User: The target is a DUF2087 domain-containing protein from Pseudolysinimonas.

Target sequence: MPVPDESVRRFLVRGEDTIDRYPRRQTDRRMLLQWIADRTFPPGEPALTESEVNGRLYRYSEDVAVLRRYLVDAGMLDRSSDGTAYRRILISVVE

Starting binder: SSAIRRQAREYARSPEVISHQVKAIYRIAERLEREGDLEQLAKYLRYFLAYAEVYEERVSPEEKKKYPVSAEEIEKGRALLERLEQ

The predicted pose of the binder on its target:
Amino acid sequence: MPVPDESVRRFLVRGEDTIDRYPRRQTDRRMLLQWIADRTFPPGEPALTESEVNGRLYRYSEDVAVLRRYLVDAGMLDRSSDGTAYRRILISVVE
Amino acid sequence: SSAIRRQAREYARSPEVISHQVKAIYRIAERLEREGDLEQLAKYLRYFLAYAEVYEERVSPEEKKKYPVSAEEIEKGRALLERLEQ
């Protein structure tokens, strides 16, 4: 289930994809994070390095490390035990 | 749950992807259980079991040797979901 753009718009800088503030409610935060993951990490890609993940995330946040950690915590990305590889996890928080 | 199963079948296109989904989602479920987030736990377990079902259907015995998953974890996840949905 895709996340509607309008459900996350209020958390973004007006007219941009940059996060203005993270939602305080967990349900809203998970929706924002899935919205980003669906746009950024399509299913079926090979594992990405941390640098590659960061490179894709800069359009959404200056603090990519925080965003990356939130994506892992929300189950949008899986980080390998040695920290060298990231892969998209295919779930939906909508519904 | 039919939407979850349909989504898992659509996205789980290769033995590598299927096995990764099974393993990765279970780790998240373990964390959610430790945190006590039972609503999200049940949702993640439904995804976990949907991917486990795809794995059993599509991954051959030879491929299972290359991309193994834990039968023990699958059994645990199934039992836990049954308890949550009672």

Advisor: All structures and binding effects here are computed predictions, not experimental measurements.

User: The first candidate makes the binder swaps A3L, E16Q, Q21E and R27K. A3 has no steady partner, E16 and R27 form salt bridges with target R87 and D78, and Q21 touches target I89 and hydrogen-bonds to L90's backbone. What happens?

Advisor: Predicted affinity is much lower, and the binder cannot be placed reliably. Neutralizing E16 and removing Q21's hydrogen-bond donor may both contribute.

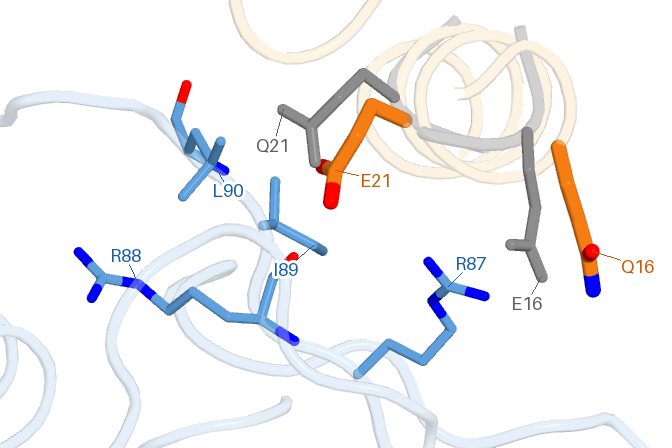
Q21E and E16Q overlaid on the earlier pose, with old side chains gray, new ones orange and target R87 to L90 blue. Only one of the repeated predictions is pictured each time, with dashes for its possible hydrogen bonds; a bond that most other predictions lack is treated as absent in the text.

User: What about Q7R, I28F, Q40Y and K43Y? Q7 grazes target M1, I91 and S92; the others meet target G75, R30 and the S92 backbone, respectively.

Advisor: Predicted binding is greatly improved, making this the best design so far. R7 reaches target S92, V94 and E95, F28 covers target D73 to G75, and both tyrosines keep their predecessors' partners. Broader packing may help, though no swap can be credited alone.

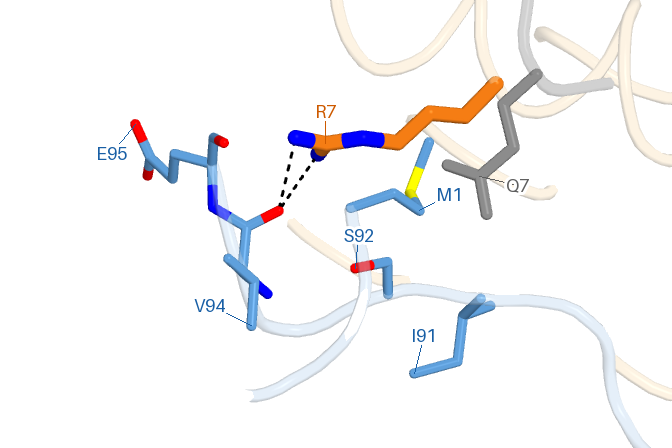
Q7R beside target M1, S92, V94 and E95.

User: Building on that, Q21M and E39P? Q21 bonds to the target backbone at R88 and L90, while E39 has no steady contact.

Advisor: Predicted affinity is far lower. M21 still rests against target I89 and L90 but cannot make those bonds. P39 gains no partner and may disturb helix 3.

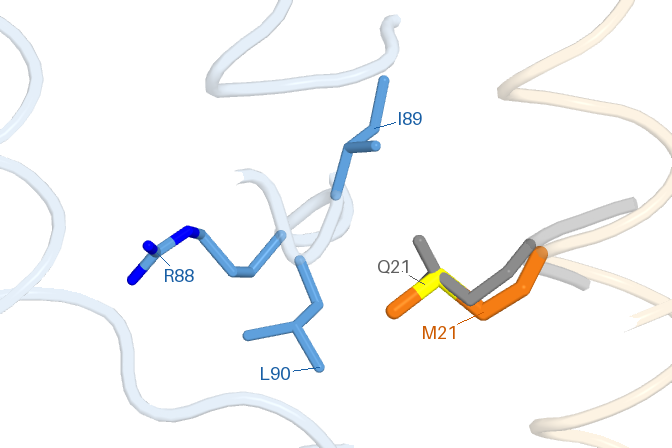
Q21M beside target R88, I89 and L90.

User: And E16D with Y40M? E16 pairs with target R87, and Y40 lies against target R30.

Advisor: Predicted affinity is higher, so both swaps join the best design so far. Each keeps its partner, and binder V17 now touches target G44. The shorter acid or flexible methionine may let the helices settle better.

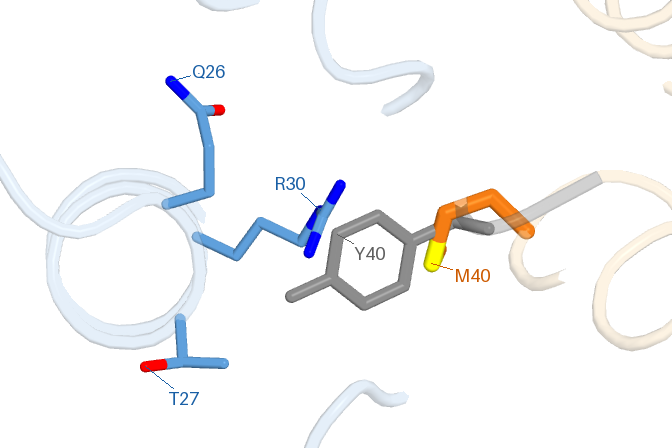
Y40M beside target Q26, T27 and R30.

User: How about H20Y, Y43Q, Y47W and Y51V? H20 contacts target D78 and R87, Y43 and Y47 bond to target S92's backbone, and Y51 to L90's.

Advisor: Predicted binding is sharply reduced. Y20 keeps its contacts, but Q43 and V51 disengage, and W47 lies along target I91 to V93 without a hydrogen bond. The lost backbone bonds are a likely cause.

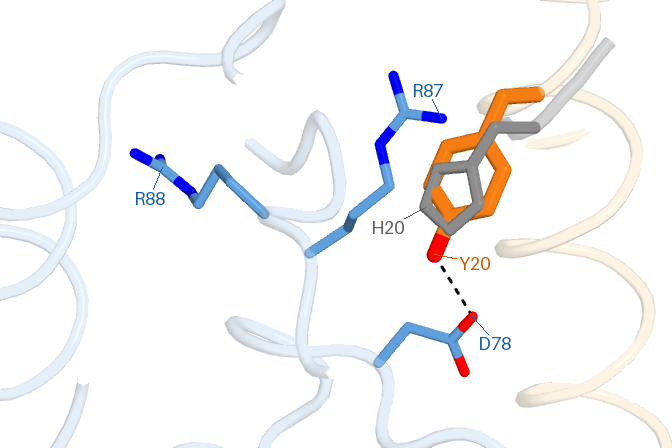
H20Y beside target D78, R87 and R88.

User: What do I25F and Y44F do? I25 touches target I89, while Y44 bonds to the target backbone at A74 and G75.

Advisor: They leave predicted affinity much lower. F25 spreads across target I89 to I91, F44 lacks the bonding hydroxyl, and binder Y51 loses its bond to target L90. The bulkier F25 may displace its neighbours.

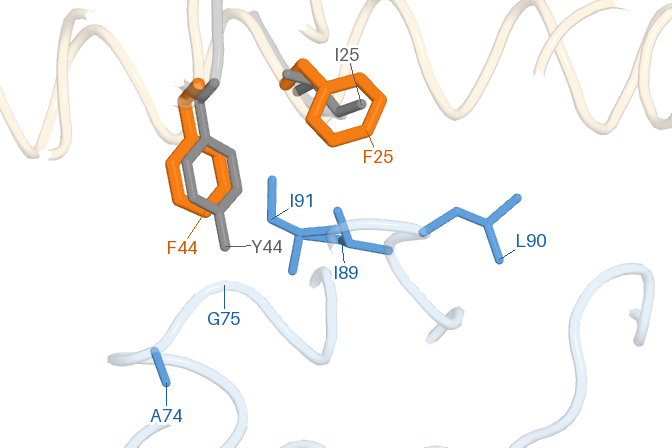
Y44F and I25F beside target A74, G75 and I89 to I91.

User: Suppose I25F comes with H20F, replacing the histidine bonded to target D78?

Advisor: Predicted binding is reduced. F20 stays against target D78 and R87 without that bond. F25 again spreads out, while binder Q21 loses contact with target I89, which also suggests crowding.

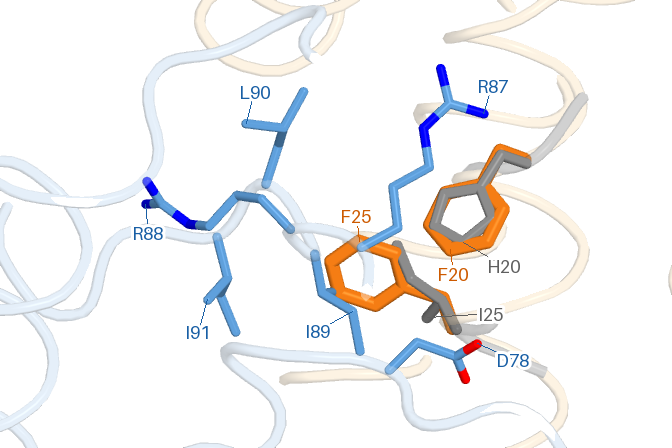
H20F and I25F beside target D78 and R87 to I91.

User: What of H20E, I25Y, M40Q and Y44F? The old residues' target partners include D78, I89, R30 and G75, respectively.

Advisor: Predicted affinity is far lower, with no dependable binding geometry. E20 could repel target D78, and Y25 could crowd the interface.

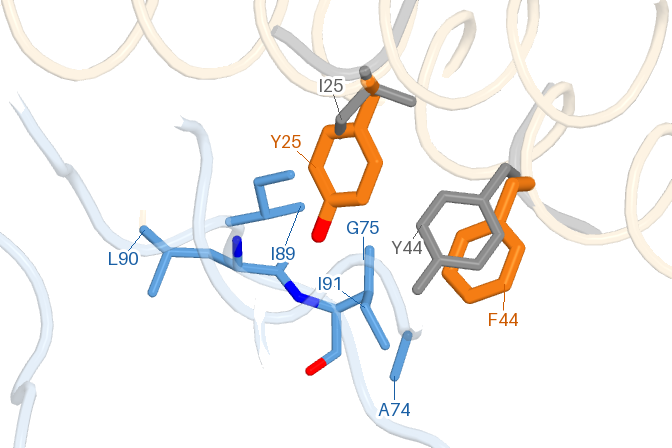
Y44F and I25Y overlaid on the earlier pose, near target A74, G75 and I89 to I91.

User: And F28A, R31Y, D37R and Y51R? F28 covers target D73 to G75, R31 and D37 pair with target D73 and R30, and Y51 bonds to target L90.

Advisor: Predicted binding is greatly reduced, and the placement is uncertain. Plausibly, the swaps strip away aromatic packing and salt bridges while setting a positive charge against target R30.

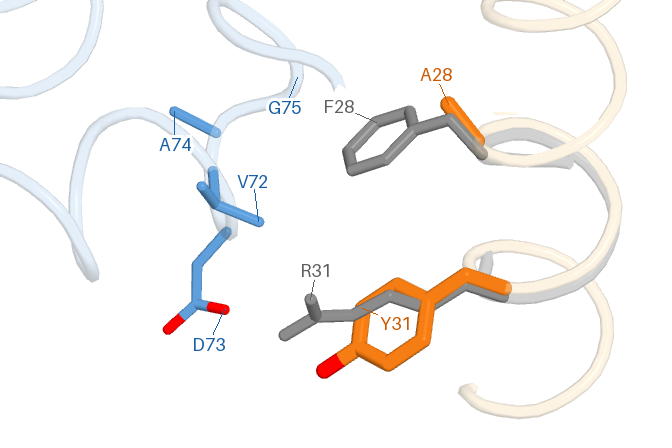
F28A and R31Y overlaid on the earlier pose, near target V72 to G75.

User: How does R7E fare with Y44F? R7 forms a salt bridge with target E95, and Y44 bonds to target A74 and G75.

Advisor: Predicted binding is essentially unchanged, so neither swap is kept. E7 bonds to target M1's backbone, and F44 still sits against target G75 and I91. The ring may matter more than its hydroxyl.

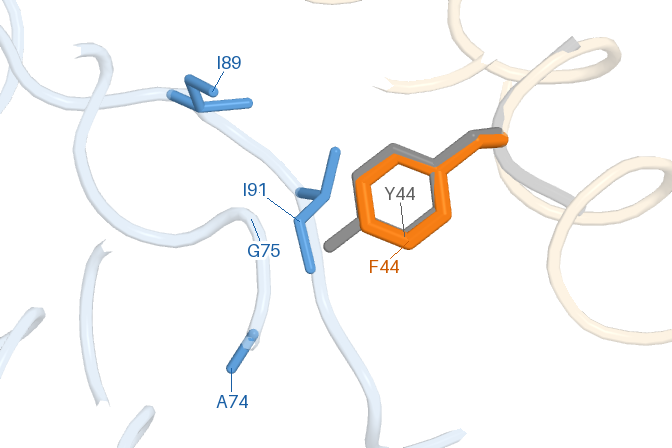
Y44F beside target A74, G75, I89 and I91.

User: What about Q21T and D37S? Q21 bonds to target R88 and L90, and D37 pairs with target R30.

Advisor: Predicted affinity is much lower. T21 only brushes target L90, probably too short to bond there, and S37 loses the salt bridge. Either loss could be responsible.

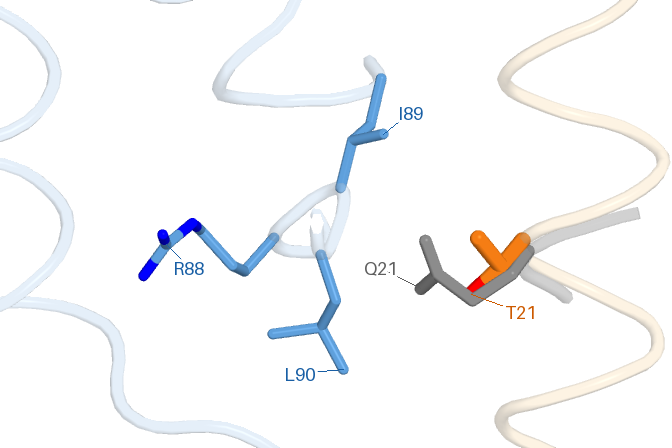
Q21T beside target R88, I89 and L90.

User: And I25K with Y51I, where the old residues touch target I89 and L90?

Advisor: This candidate has far lower predicted affinity and no clear docking position. It may bury a charge against nonpolar target I89, besides removing Y51's bonding hydroxyl.

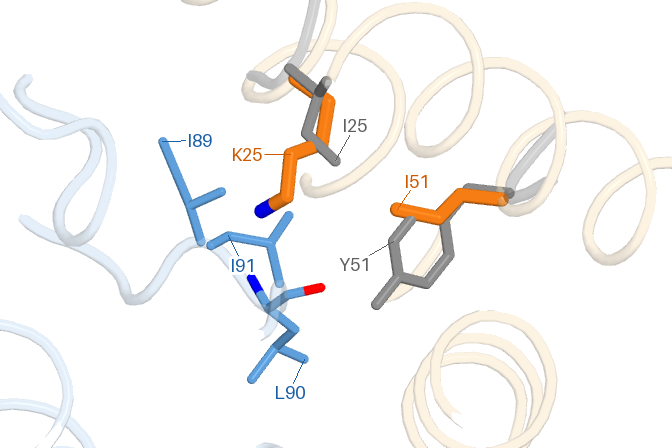
I25K and Y51I overlaid on the earlier pose, near target I89 to I91.

User: What follows from Y11F and Y43R? Y11 rests on target L90 and I91, and Y43 bonds to target S92.

Advisor: A large reduction in predicted binding. F11 meets target P43 and L90, and R43 reaches target V93 and E95. The binder shifts, losing I25's contact with target I89 and Y44's with target G75, which may outweigh the gains.

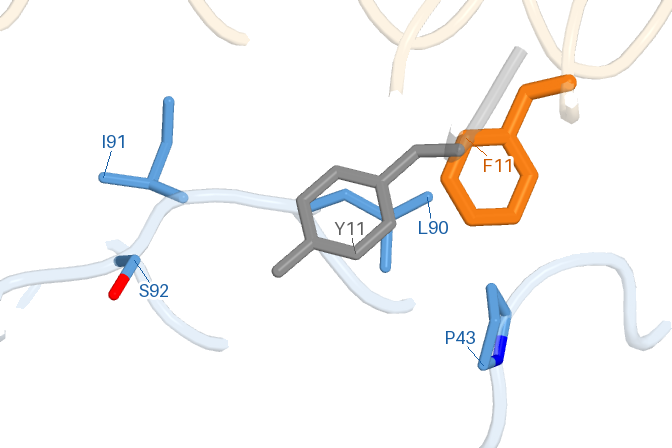
Y11F beside target P43 and L90 to S92.

User: Suppose R7L accompanies Y44F? R7 touches target S92 and E95, and Y44 bonds to target A74 and G75.

Advisor: Predicted affinity is about the same, and the best design so far stands. L7 only skims target M1 and S92, while F44 keeps its packing. Neither R7's salt bridge nor Y44's hydroxyl seems essential.

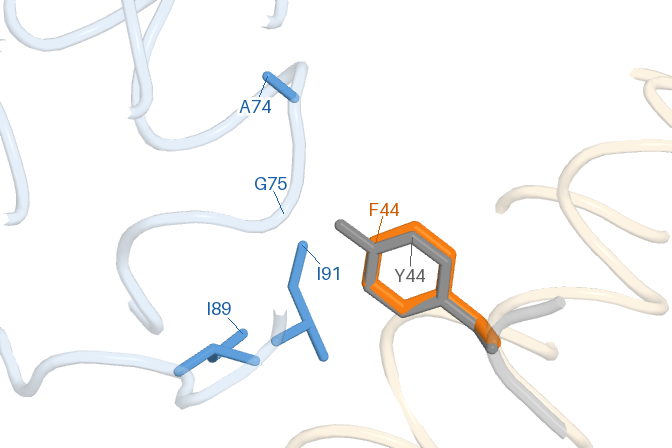
Y44F with target A74, G75, I89 and I91.

User: How about Y11F, F28I, R31M and Y43P? Their target contacts beforehand include L90, G75, D73 and S92, respectively.

Advisor: Predicted binding is strongly reduced, leaving no trustworthy contacts to read. Proline may break helix 3, compounding the loss of F28's ring and R31's charge.

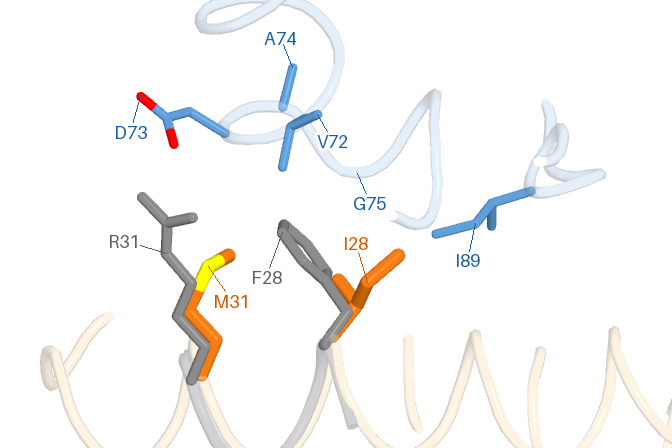
F28I and R31M overlaid on the earlier pose, near target V72 to G75 and I89.

User: And D16N, Q21I, F28L and Y47F? D16 pairs with target R87, F28 covers target D73 to G75, and Q21 and Y47 bond to the target backbone.

Advisor: Predicted affinity is far lower, and no reliable complex emerges. Losing a charge and backbone-bonding groups together probably contributes.

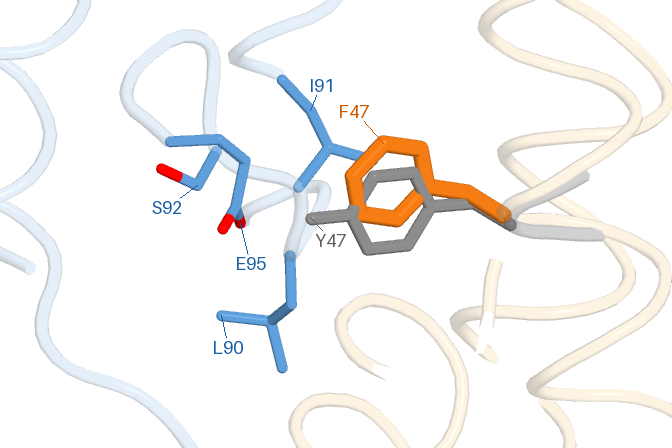
Y47F overlaid on the earlier pose, near target L90 to S92 and E95.

User: What about R7N, Y11G, Q21R and A24G? R7 meets target E95, Y11 and Q21 target L90, and A24 target D78.

Advisor: Predicted binding is greatly reduced, with the binder's position unresolved. Glycines may loosen the helices, and arginine may not fit where Q21 sits.

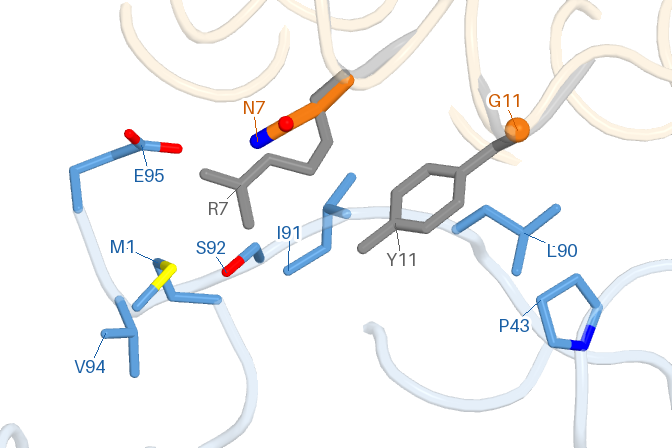
R7N and Y11G overlaid on the earlier pose, near target P43, L90 to S92 and E95.

User: Which design is best overall?

Advisor: The one carrying Q7R, E16D, I28F, Q40M and K43Y relative to the start, with far higher predicted affinity and a confidently modelled interface.

Final binder: SSAIRRRAREYARSPDVISHQVKAIYRFAERLEREGDLEMLAYYLRYFLAYAEVYEERVSPEEKKKYPVSAEEIEKGRALLERLEQ

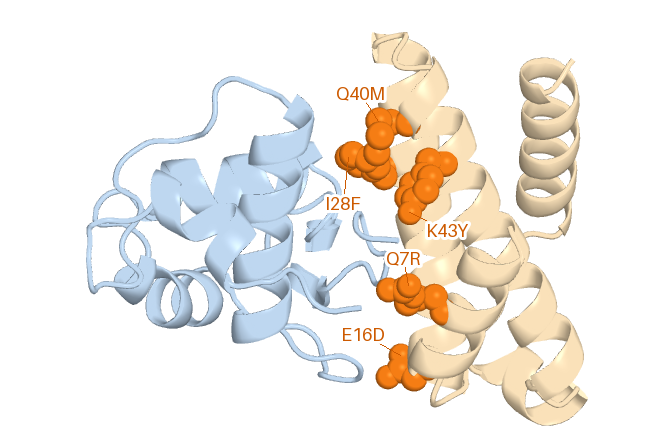
The final complex, with target pale blue, binder pale orange and side chains changed from the start as orange spheres.

User: What does this target want from a binder?

Advisor: The predictions favor hydrogen bonds to the target backbone at R88, L90 and S92, supplied by binder Q21 and tyrosines at 43, 47 and 51. Around these, they favor packing from Y11, a compact nonpolar residue at 25, and aromatic rings at 28 and 44 against target G75. Binder D16, R31 and D37 complement the charges of target R87, D73 and R30, while H20 bonds to target D78 and M40 lies against target R30.

Binder position 7 and the Y44 hydroxyl look more forgiving. The predictions disfavor replacing Q21 or Y51, bulk or charge at 25, and proline or glycine within helices. Because the swaps come in groups, each of these preferences is an inference.